# Exploring a minibinder's interface with a Pseudomonas helix-turn-helix protein

The target is a helix-turn-helix domain-containing protein from Pseudomonas.

Target sequence: MSKLVRLTHACLSEIITLSPPYNPLEKLSTREVEVLKWVADGKTGEVIGKVLCVTERTVTHHTVNIMQKLNATNKTAAAVKAALLGII

Starting binder: SDSVRRVAELIFEALSRFIRRGVSIREAISYVRREFREEDDPDPRIADAFLSLIEDNPEALKVAEKFARALQ

Structure prediction before any mutation:
């Protein structure tokens, strides 16, 4: 594993310990995790809806719940936090 | 996800480049944010969210600077 990869991952681990604790009683549902993985991949709600065979409105519903659970101001920030926490 | 981790790796590589030139960590973040805003890959929204996570927390800023310097 390259020096870049090792140091980046060590940095991420330290940064995540500085964040407010994730509340495990508000775990993301399986569907929420699926939605968030596609958000982290840069996909729009329309595309996510097509991939998951749900409406874009349903995708939005999931992202609002995800943002509340992760205390994030937008879906992209939620995806970054989840990746750092190892949830996705 | 692999996408966010790849963005983080690109960000730290870029931060290290600017810090090597003698700029502060806050200046380096500003330059990196501008560099990535003009590109599709990495996703500029993910890059901006990551940089803001670091920039908005003084302790995270110190950690990021430590690791960017270690990469040199």
């Amino acid at each position: 594993m390259s020096k870049l990869v090792r140091l980046t991952h060590a940095c991420l681990s330290e940064i995540i310990t500085l964040s407010p604790p994730y509340n495990p009683l508000e775990k993301l549902s399986t569907r929420e995790v699926e939605v968030l993985k596609w958000v982290a991949d840069g996909k729009t709600g329309e595309v996510i809806g097509k991939v998951l065979c749900v409406t874009e409105r349903t995708v939005t519903h999931h992202t609002v719940n995800i943002m509340q659970k992760l205390n994030a101001t937008n879906k992209t920030a939620a995806a970054v936090k989840a990746a750092l926490l190892g949830i996705i | 996800s692999d996408s966010v981790r790849r963005v983080a790796e690109l960000i730290f590589e870029a931060l290290s480049r600017f810090i090597r030139r003698g700029v502060s960590i806050r200046e380096a973040i500003s330059y990196v944010r501008r560099e990535f805003r003009e590109e599709d890959d990495p996703d500029p929204r993910i890059a901006d969210a990551f940089l803001s996570l670091i920039e908005d927390n003084p302790e995270a800023l110190k950690v990021a600077e430590k690791f960017a310097r270690a990469l040199q």

All structures and binding effects described here are computed, not measured in a laboratory.

## 1. R45K+A64L+F67Y

The R45K+A64L+F67Y variant is predicted to bind about as strongly as the starting design, which remains the running best. In binder helix 4, Tyr67 keeps phenylalanine's packing against the target's Leu7, Ala10, Cys11 and Glu14, adding a hydrogen bond to that glutamate. Leu64, like alanine, only grazes target Cys11. In helix 3, Lys45 loses arginine's hydrogen bond to the target's Gly42 backbone, so gain and loss may cancel.

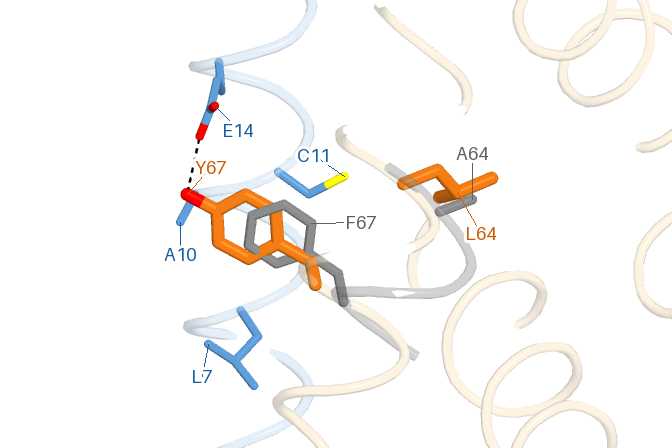
F67Y and A64L beside target Leu7, Ala10, Cys11 and Glu14, with old side chains gray, new ones orange and target residues blue. Only one of the repeated predictions is pictured each time, with dashes for its possible hydrogen bonds; some don't hold up in repeat predictions, and the text doesn't count them.

## 2. S1V+D43Y+R45M

S1V+D43Y+R45M appears to impair binding in the model and is dropped. At the binder's tip, Val1 gains packing against target Ile88, but the loop residue Tyr43 finds no lasting partner. Met45 trades the bond to target Gly42 for contact with Thr76, and binder Glu9 loses its hydrogen bond to target His9. The added hydrophobic contacts may not repay the polar losses.

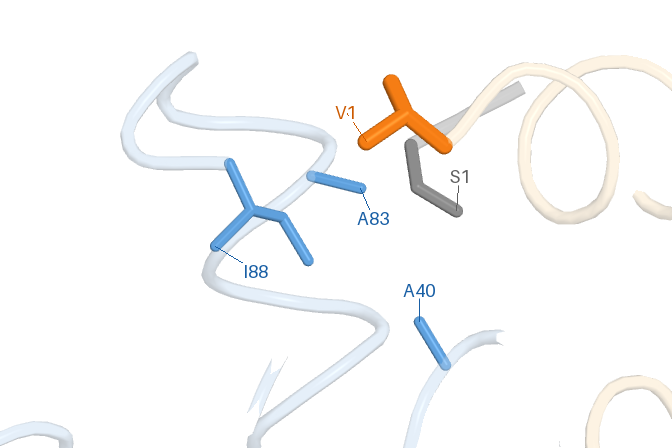
S1V near target Ala40, Ala83 and Ile88.

## 3. V4I+E59R+A60M

With V4I+E59R+A60M, the complex is expected to hold much as before, so the running best stands. In binder helix 1, Ile4 lies against target Val80 and Ala83, where valine met Ala40 and Ala83. Arg59 keeps glutamate's contact with target Leu18, and Met60 reaches beyond target Ile15 to Leu18 and Ser19. Binder Phe12 and Val63 lose some packing, possibly offsetting this.

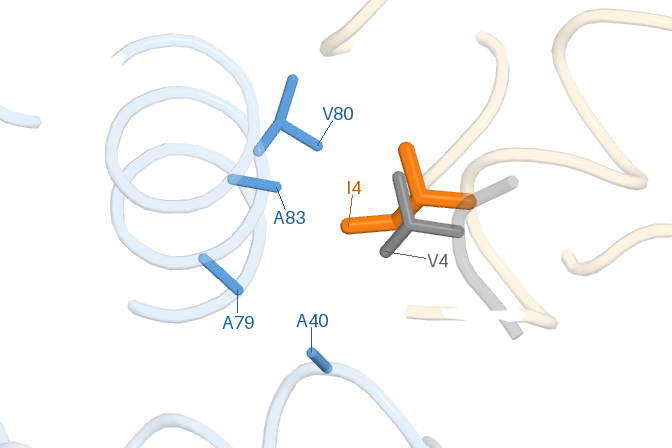
V4I among target Ala40, Ala79, Val80 and Ala83.

## 4. V63M+A64V+L71M

The V63M+A64V+L71M variant is predicted to bind less strongly than the running best and is discarded. The model cannot place it reliably, so its contacts are unknown. Originally, binder Val63 rests on the target's Glu14 and Ile15, and Leu71 on its Lys3, Leu4 and Leu7. Flexible methionines may fit these sites less well than branched side chains.

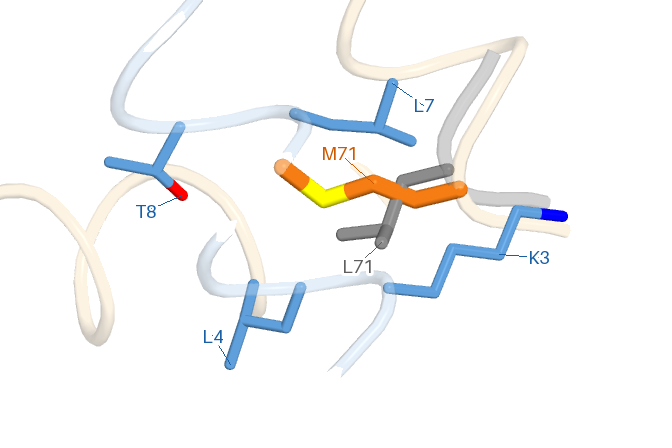
L71M beside target Lys3, Leu4, Leu7 and Thr8.

## 5. R45D+L53Y

R45D+L53Y appears to improve predicted binding and becomes the running best. In binder helix 3, Leu53 only skimmed the target's Val80 and Leu84, whereas Tyr53 lies against its Lys81 and Leu84. An aromatic ring suits both leucine and the hydrocarbon stem of lysine. Asp45 gives up the bond to target Gly42 and contacts Thr76. Tyrosine's reach is a plausible explanation, though neither mutation is tested alone.

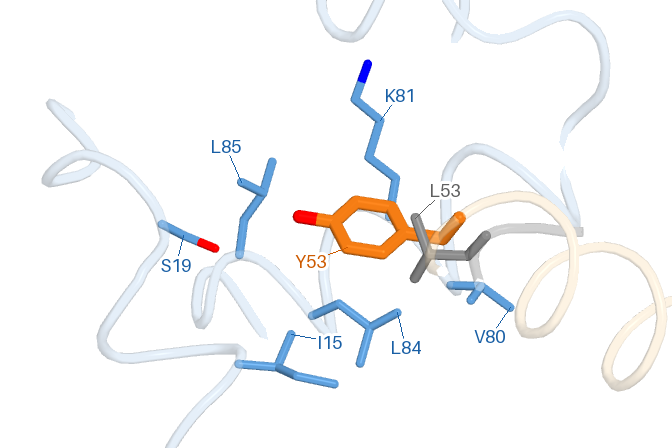
L53Y with target Ile15, Ser19, Val80, Lys81, Leu84 and Leu85.

## 6. S3R+A64V

Under S3R+A64V, the modelled complex stays about as stable as before, and neither mutation is kept. Binder Ser3 hydrogen-bonded to target Asp41; Arg3 rests against it without forming the salt bridge their charges might suggest. Binder Val64 merely brushes target Cys11 and Ile15, adding little.

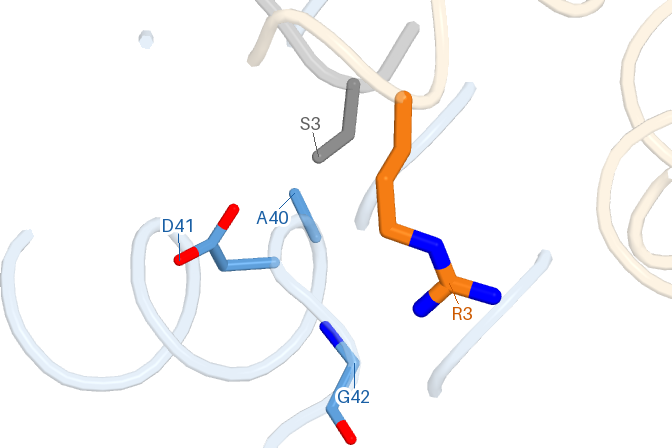
S3R beside target Ala40, Asp41 and Gly42.

## 7. E13L+I46V+Q72N

The E13L+I46V+Q72N variant seems, by prediction, to bind less strongly than the running best and is set aside. Binder Leu13 contacts target Leu4 just as glutamate did, while Val46 and the terminal Asn72 remain marginal. Binder Tyr53 gains a hydrogen bond to target Ser19, but Val4 loses target Ala83 and Leu71 loses target Lys3. These indirect losses may matter, though the contacts single out no mutation.

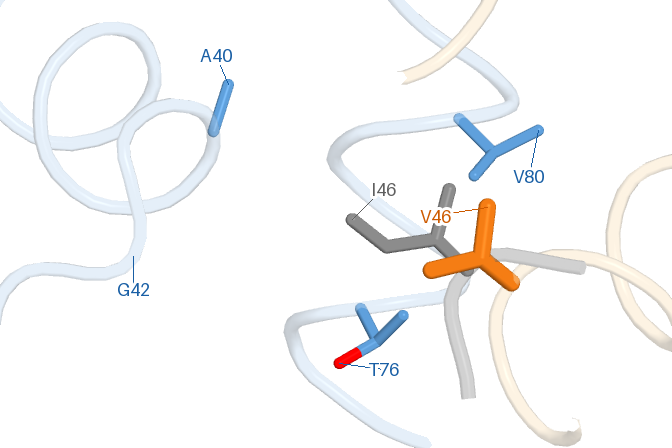
I46V near target Ala40, Gly42, Thr76 and Val80.

## 8. R5Q+L71E

R5Q+L71E is predicted to impair binding and is not adopted. In binder helix 1, Gln5 exchanges arginine's packing on target Leu12 for a hydrogen bond and contact with His9. Binder Glu71 retains target Leu7 but releases Lys3 and Leu4. A carboxylate is probably a poor substitute for leucine on this largely hydrophobic patch, even with a lysine nearby.

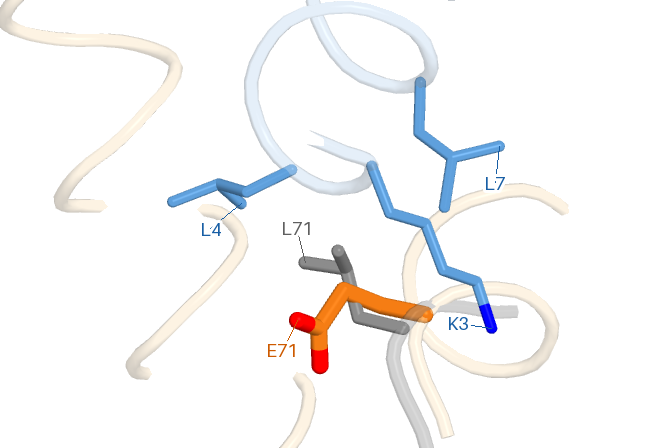
L71E beside target Lys3, Leu4 and Leu7.

## 9. F12H+K66A+L71I

Owing to F12H+K66A+L71I, the predicted complex weakens greatly, and the running best stays. No dependable binding arrangement emerges. Binder Phe12, which covered target Thr8 and Cys11, becomes more polar; Ala66 cannot make lysine's salt bridge to target Glu14; and Ile71 reshapes the side chain facing target Leu4 and Leu7. Any of these could contribute.

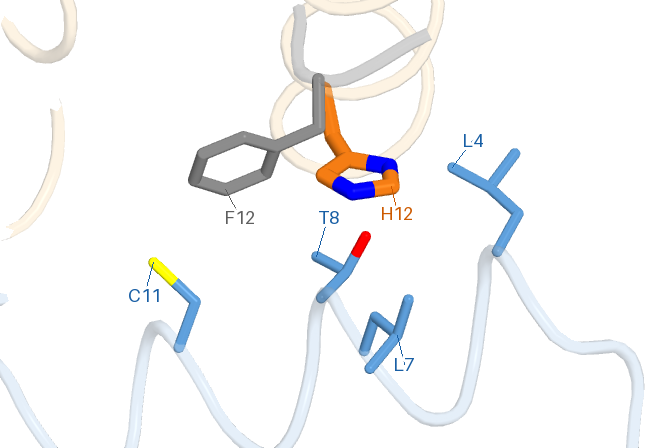
F12H, laid onto the earlier design's pose, with target Leu4, Leu7, Thr8 and Cys11.

## 10. S3R+V4I+I46V

The S3R+V4I+I46V variant is predicted to bind more strongly than the running best and replaces it. Binder Arg3 now hydrogen-bonds to the backbone of target Val39 and Ala40 while lying along Asp41 and Gly42. Arginine is well suited to the free carbonyls at a helix end. Binder Ile4 meets target Ala40 and Val80 instead of Ala83, and Val46 settles onto target Thr76, which isoleucine only skirted. Each mutation has appeared before in a variant that brought no gain, so they may work by fitting together.

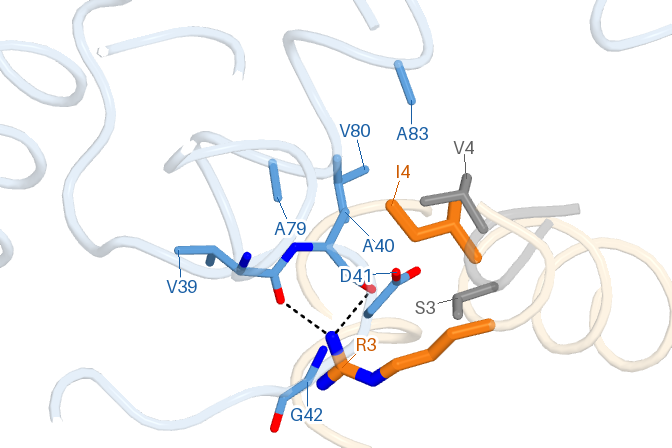
S3R and V4I with target Val39, Ala40, Asp41, Gly42, Val80 and Ala83.

## 11. F12L+A60I

F12L+A60I appears to have little effect on computed binding and is left out. Binder Leu12 contacts target Leu4, Leu7 and Thr8, where phenylalanine met Thr8 and Cys11, suggesting that a ring is unnecessary here. Binder Ile60 keeps alanine's contact with target Ile15, while nearby Val63 loses its hold on target Cys11 and Ile15.

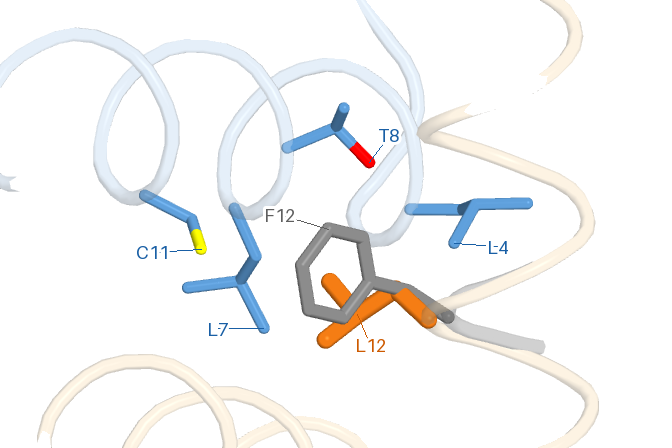
F12L among target Leu4, Leu7, Thr8 and Cys11.

## 12. A49G+Y53W

With A49G+Y53W, the complex is expected to weaken sharply, and both mutations are discarded. Binder Trp53 turns toward target Ile15, Ile16, Ala77 and Val80, abandoning tyrosine's hydrogen bond to Ser19 and its packing on Lys81 and Leu84. Binder Gly49 gains a backbone bond to target Asn74 but lacks the methyl that met Ala77 and Val80. Glycine also tends to destabilize helices, so either change could be costly.

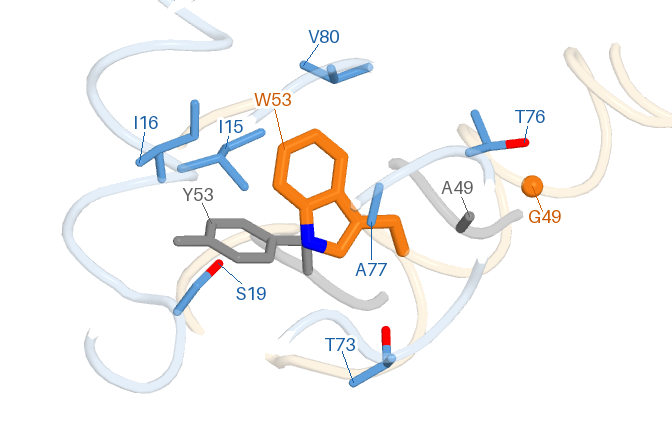
Y53W and A49G with target Ile15, Ile16, Ser19, Thr76, Ala77 and Val80.

## 13. Y53T+A64Q+F67L

The Y53T+A64Q+F67L variant is predicted to bind far less strongly than the running best, which is retained. Binder Thr53 keeps target Lys81 but loses Ser19 and Leu84. Leu67 gains target Thr8 but gives up Ala10 and Glu14, and Gln64 makes no persistent contact. The whole binder shifts, pulling its Ala8 off target Leu12. The two aromatic rings may have helped hold it in position.

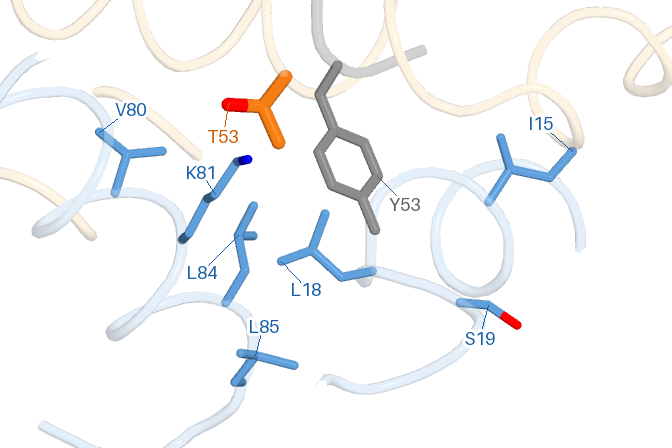
Y53T with target Ile15, Ser19, Val80, Lys81 and Leu84.

## 14. A8Y+V63M+A64L

A8Y+V63M+A64L appears to impair modelled binding severely and is dropped. Its placement is too uncertain to reveal contacts. In the running best, binder Ala8 sits against target Leu12, and Val63 against target Cys11, Glu14 and Ile15. Larger side chains may crowd these sites. Binder Leu64, tolerated in the first variant, is a less likely cause.

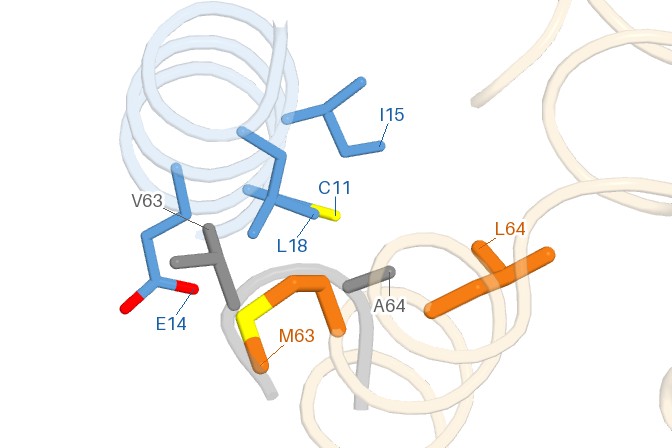
V63M and A64L near target Cys11, Glu14, Ile15 and Leu18.

## 15. E9A+V63F

Following E9A+V63F, the predicted complex weakens drastically, and the running best is unchanged. Again the model finds no convincing fit. Ala9 removes most of the binder side chain that lay along target Leu4 and Thr8, and Phe63 puts a bulky ring where valine nestled beside target Ile15. Every enlargement at position 63 has accompanied a loss, suggesting limited room, although other mutations always came with it.

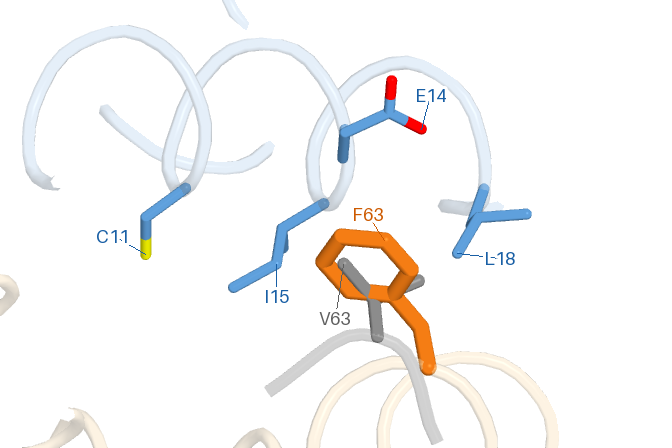
V63F beside target Cys11, Glu14, Ile15 and Leu18.

## 16. A60F+A70M

The A60F+A70M variant is expected to bind about as strongly as the running best and is not carried forward. Binder Phe60 extends from target Ile15 to Leu18 and Ser19. Binder Met70 keeps the backbone hydrogen bond to target Lys3 and adds packing on Leu7. These positions seem to accept bulk without rewarding it.

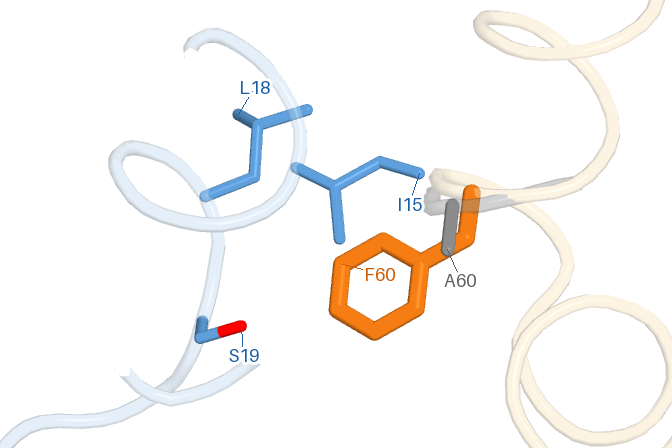
A60F beside target Ile15, Leu18 and Ser19.

## 17. F12L+E38R+Q72N

F12L+E38R+Q72N is predicted to improve binding and becomes the running best. Binder Leu12 rests on target Leu7 and Thr8 rather than Thr8 and Cys11. In helix 2, position 38 has no lasting target contact as glutamate or arginine, and Asn72, like glutamine, only grazes target Lys3. F12L brought no gain alongside A60I, and the contacts do not explain this result. The charge reversal might act indirectly.

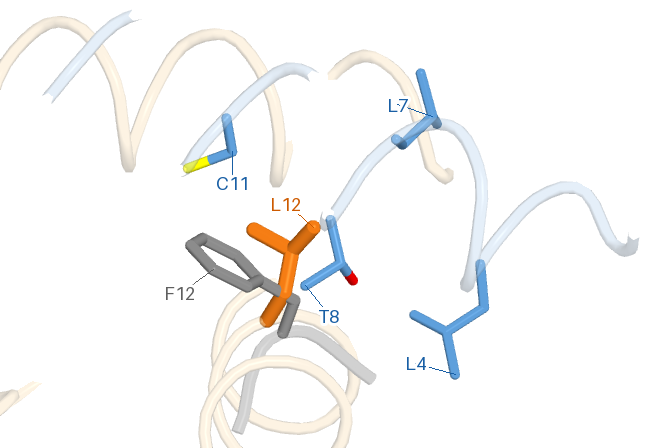
F12L with target Leu4, Leu7, Thr8 and Cys11.

## 18. F36W+E59R+K66R

With F36W+E59R+K66R, the computed complex holds about as before, so the running best stands. Binder Arg66 preserves lysine's salt bridge to target Glu14, suggesting that either positive side chain serves. Arg59 leans more firmly on target Leu18 than glutamate did, while Trp36, like phenylalanine, stays off the interface. Binder Phe50 loses contact with target Val80.

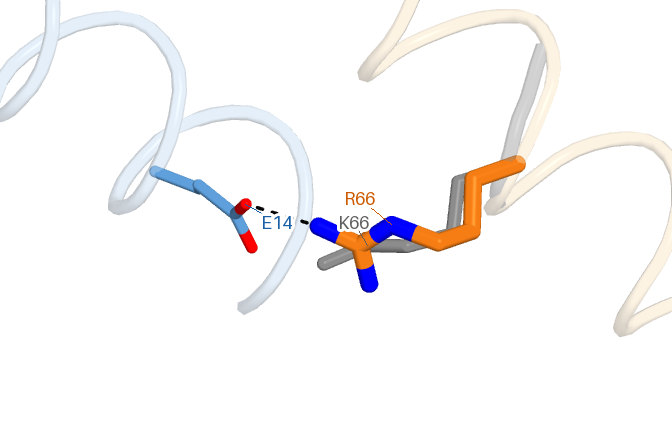
K66R facing target Glu14.

## The final design and what the target favors

The overall best comes from variant 17 and carries S3R+V4I+F12L+E38R+R45D+I46V+L53Y+Q72N. It is predicted to bind far better than the starting design, with a confidently modelled interface.

Final binder: SDRIRRVAELILEALSRFIRRGVSIREAISYVRREFRREDDPDPDVADAFLSYIEDNPEALKVAEKFARALN

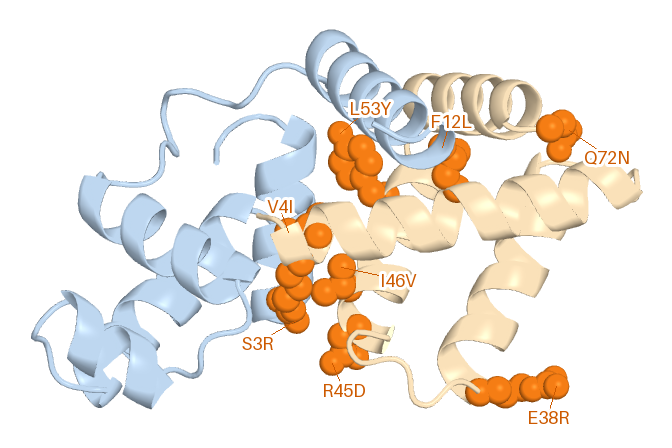
The whole final complex, with the target pale blue, the binder pale orange and side chains that differ from the start as orange spheres.

Because mutations always came in groups, preferences at single positions are inferences. Along the target's first helix, from Leu4 to Ile15, the predictions favor closely fitted hydrophobic binder residues: alanine at 8, leucine or phenylalanine at 12, valine at 63, an aromatic ring at 67 and leucine at 71. Binder Glu9 adds packing there, and lysine or arginine at 66 pairs with target Glu14.

Across the rest of the site, they favor binder Arg3 bonding to the target's Val39 and Ala40 backbone, together with Ile4 and Val46. Binder Asp45 meets target Thr76, Ala49 and Phe50 cover target Val80, and Tyr53 bridges target Ser19, Lys81 and Leu84.

Extra bulk at binder positions 60 and 70 offers no clear predicted benefit. The predictions argue against enlarging 8 or 63, putting glycine at 49 or histidine at 12, removing the charge at 66, and replacing the binder's Tyr53 or Leu71.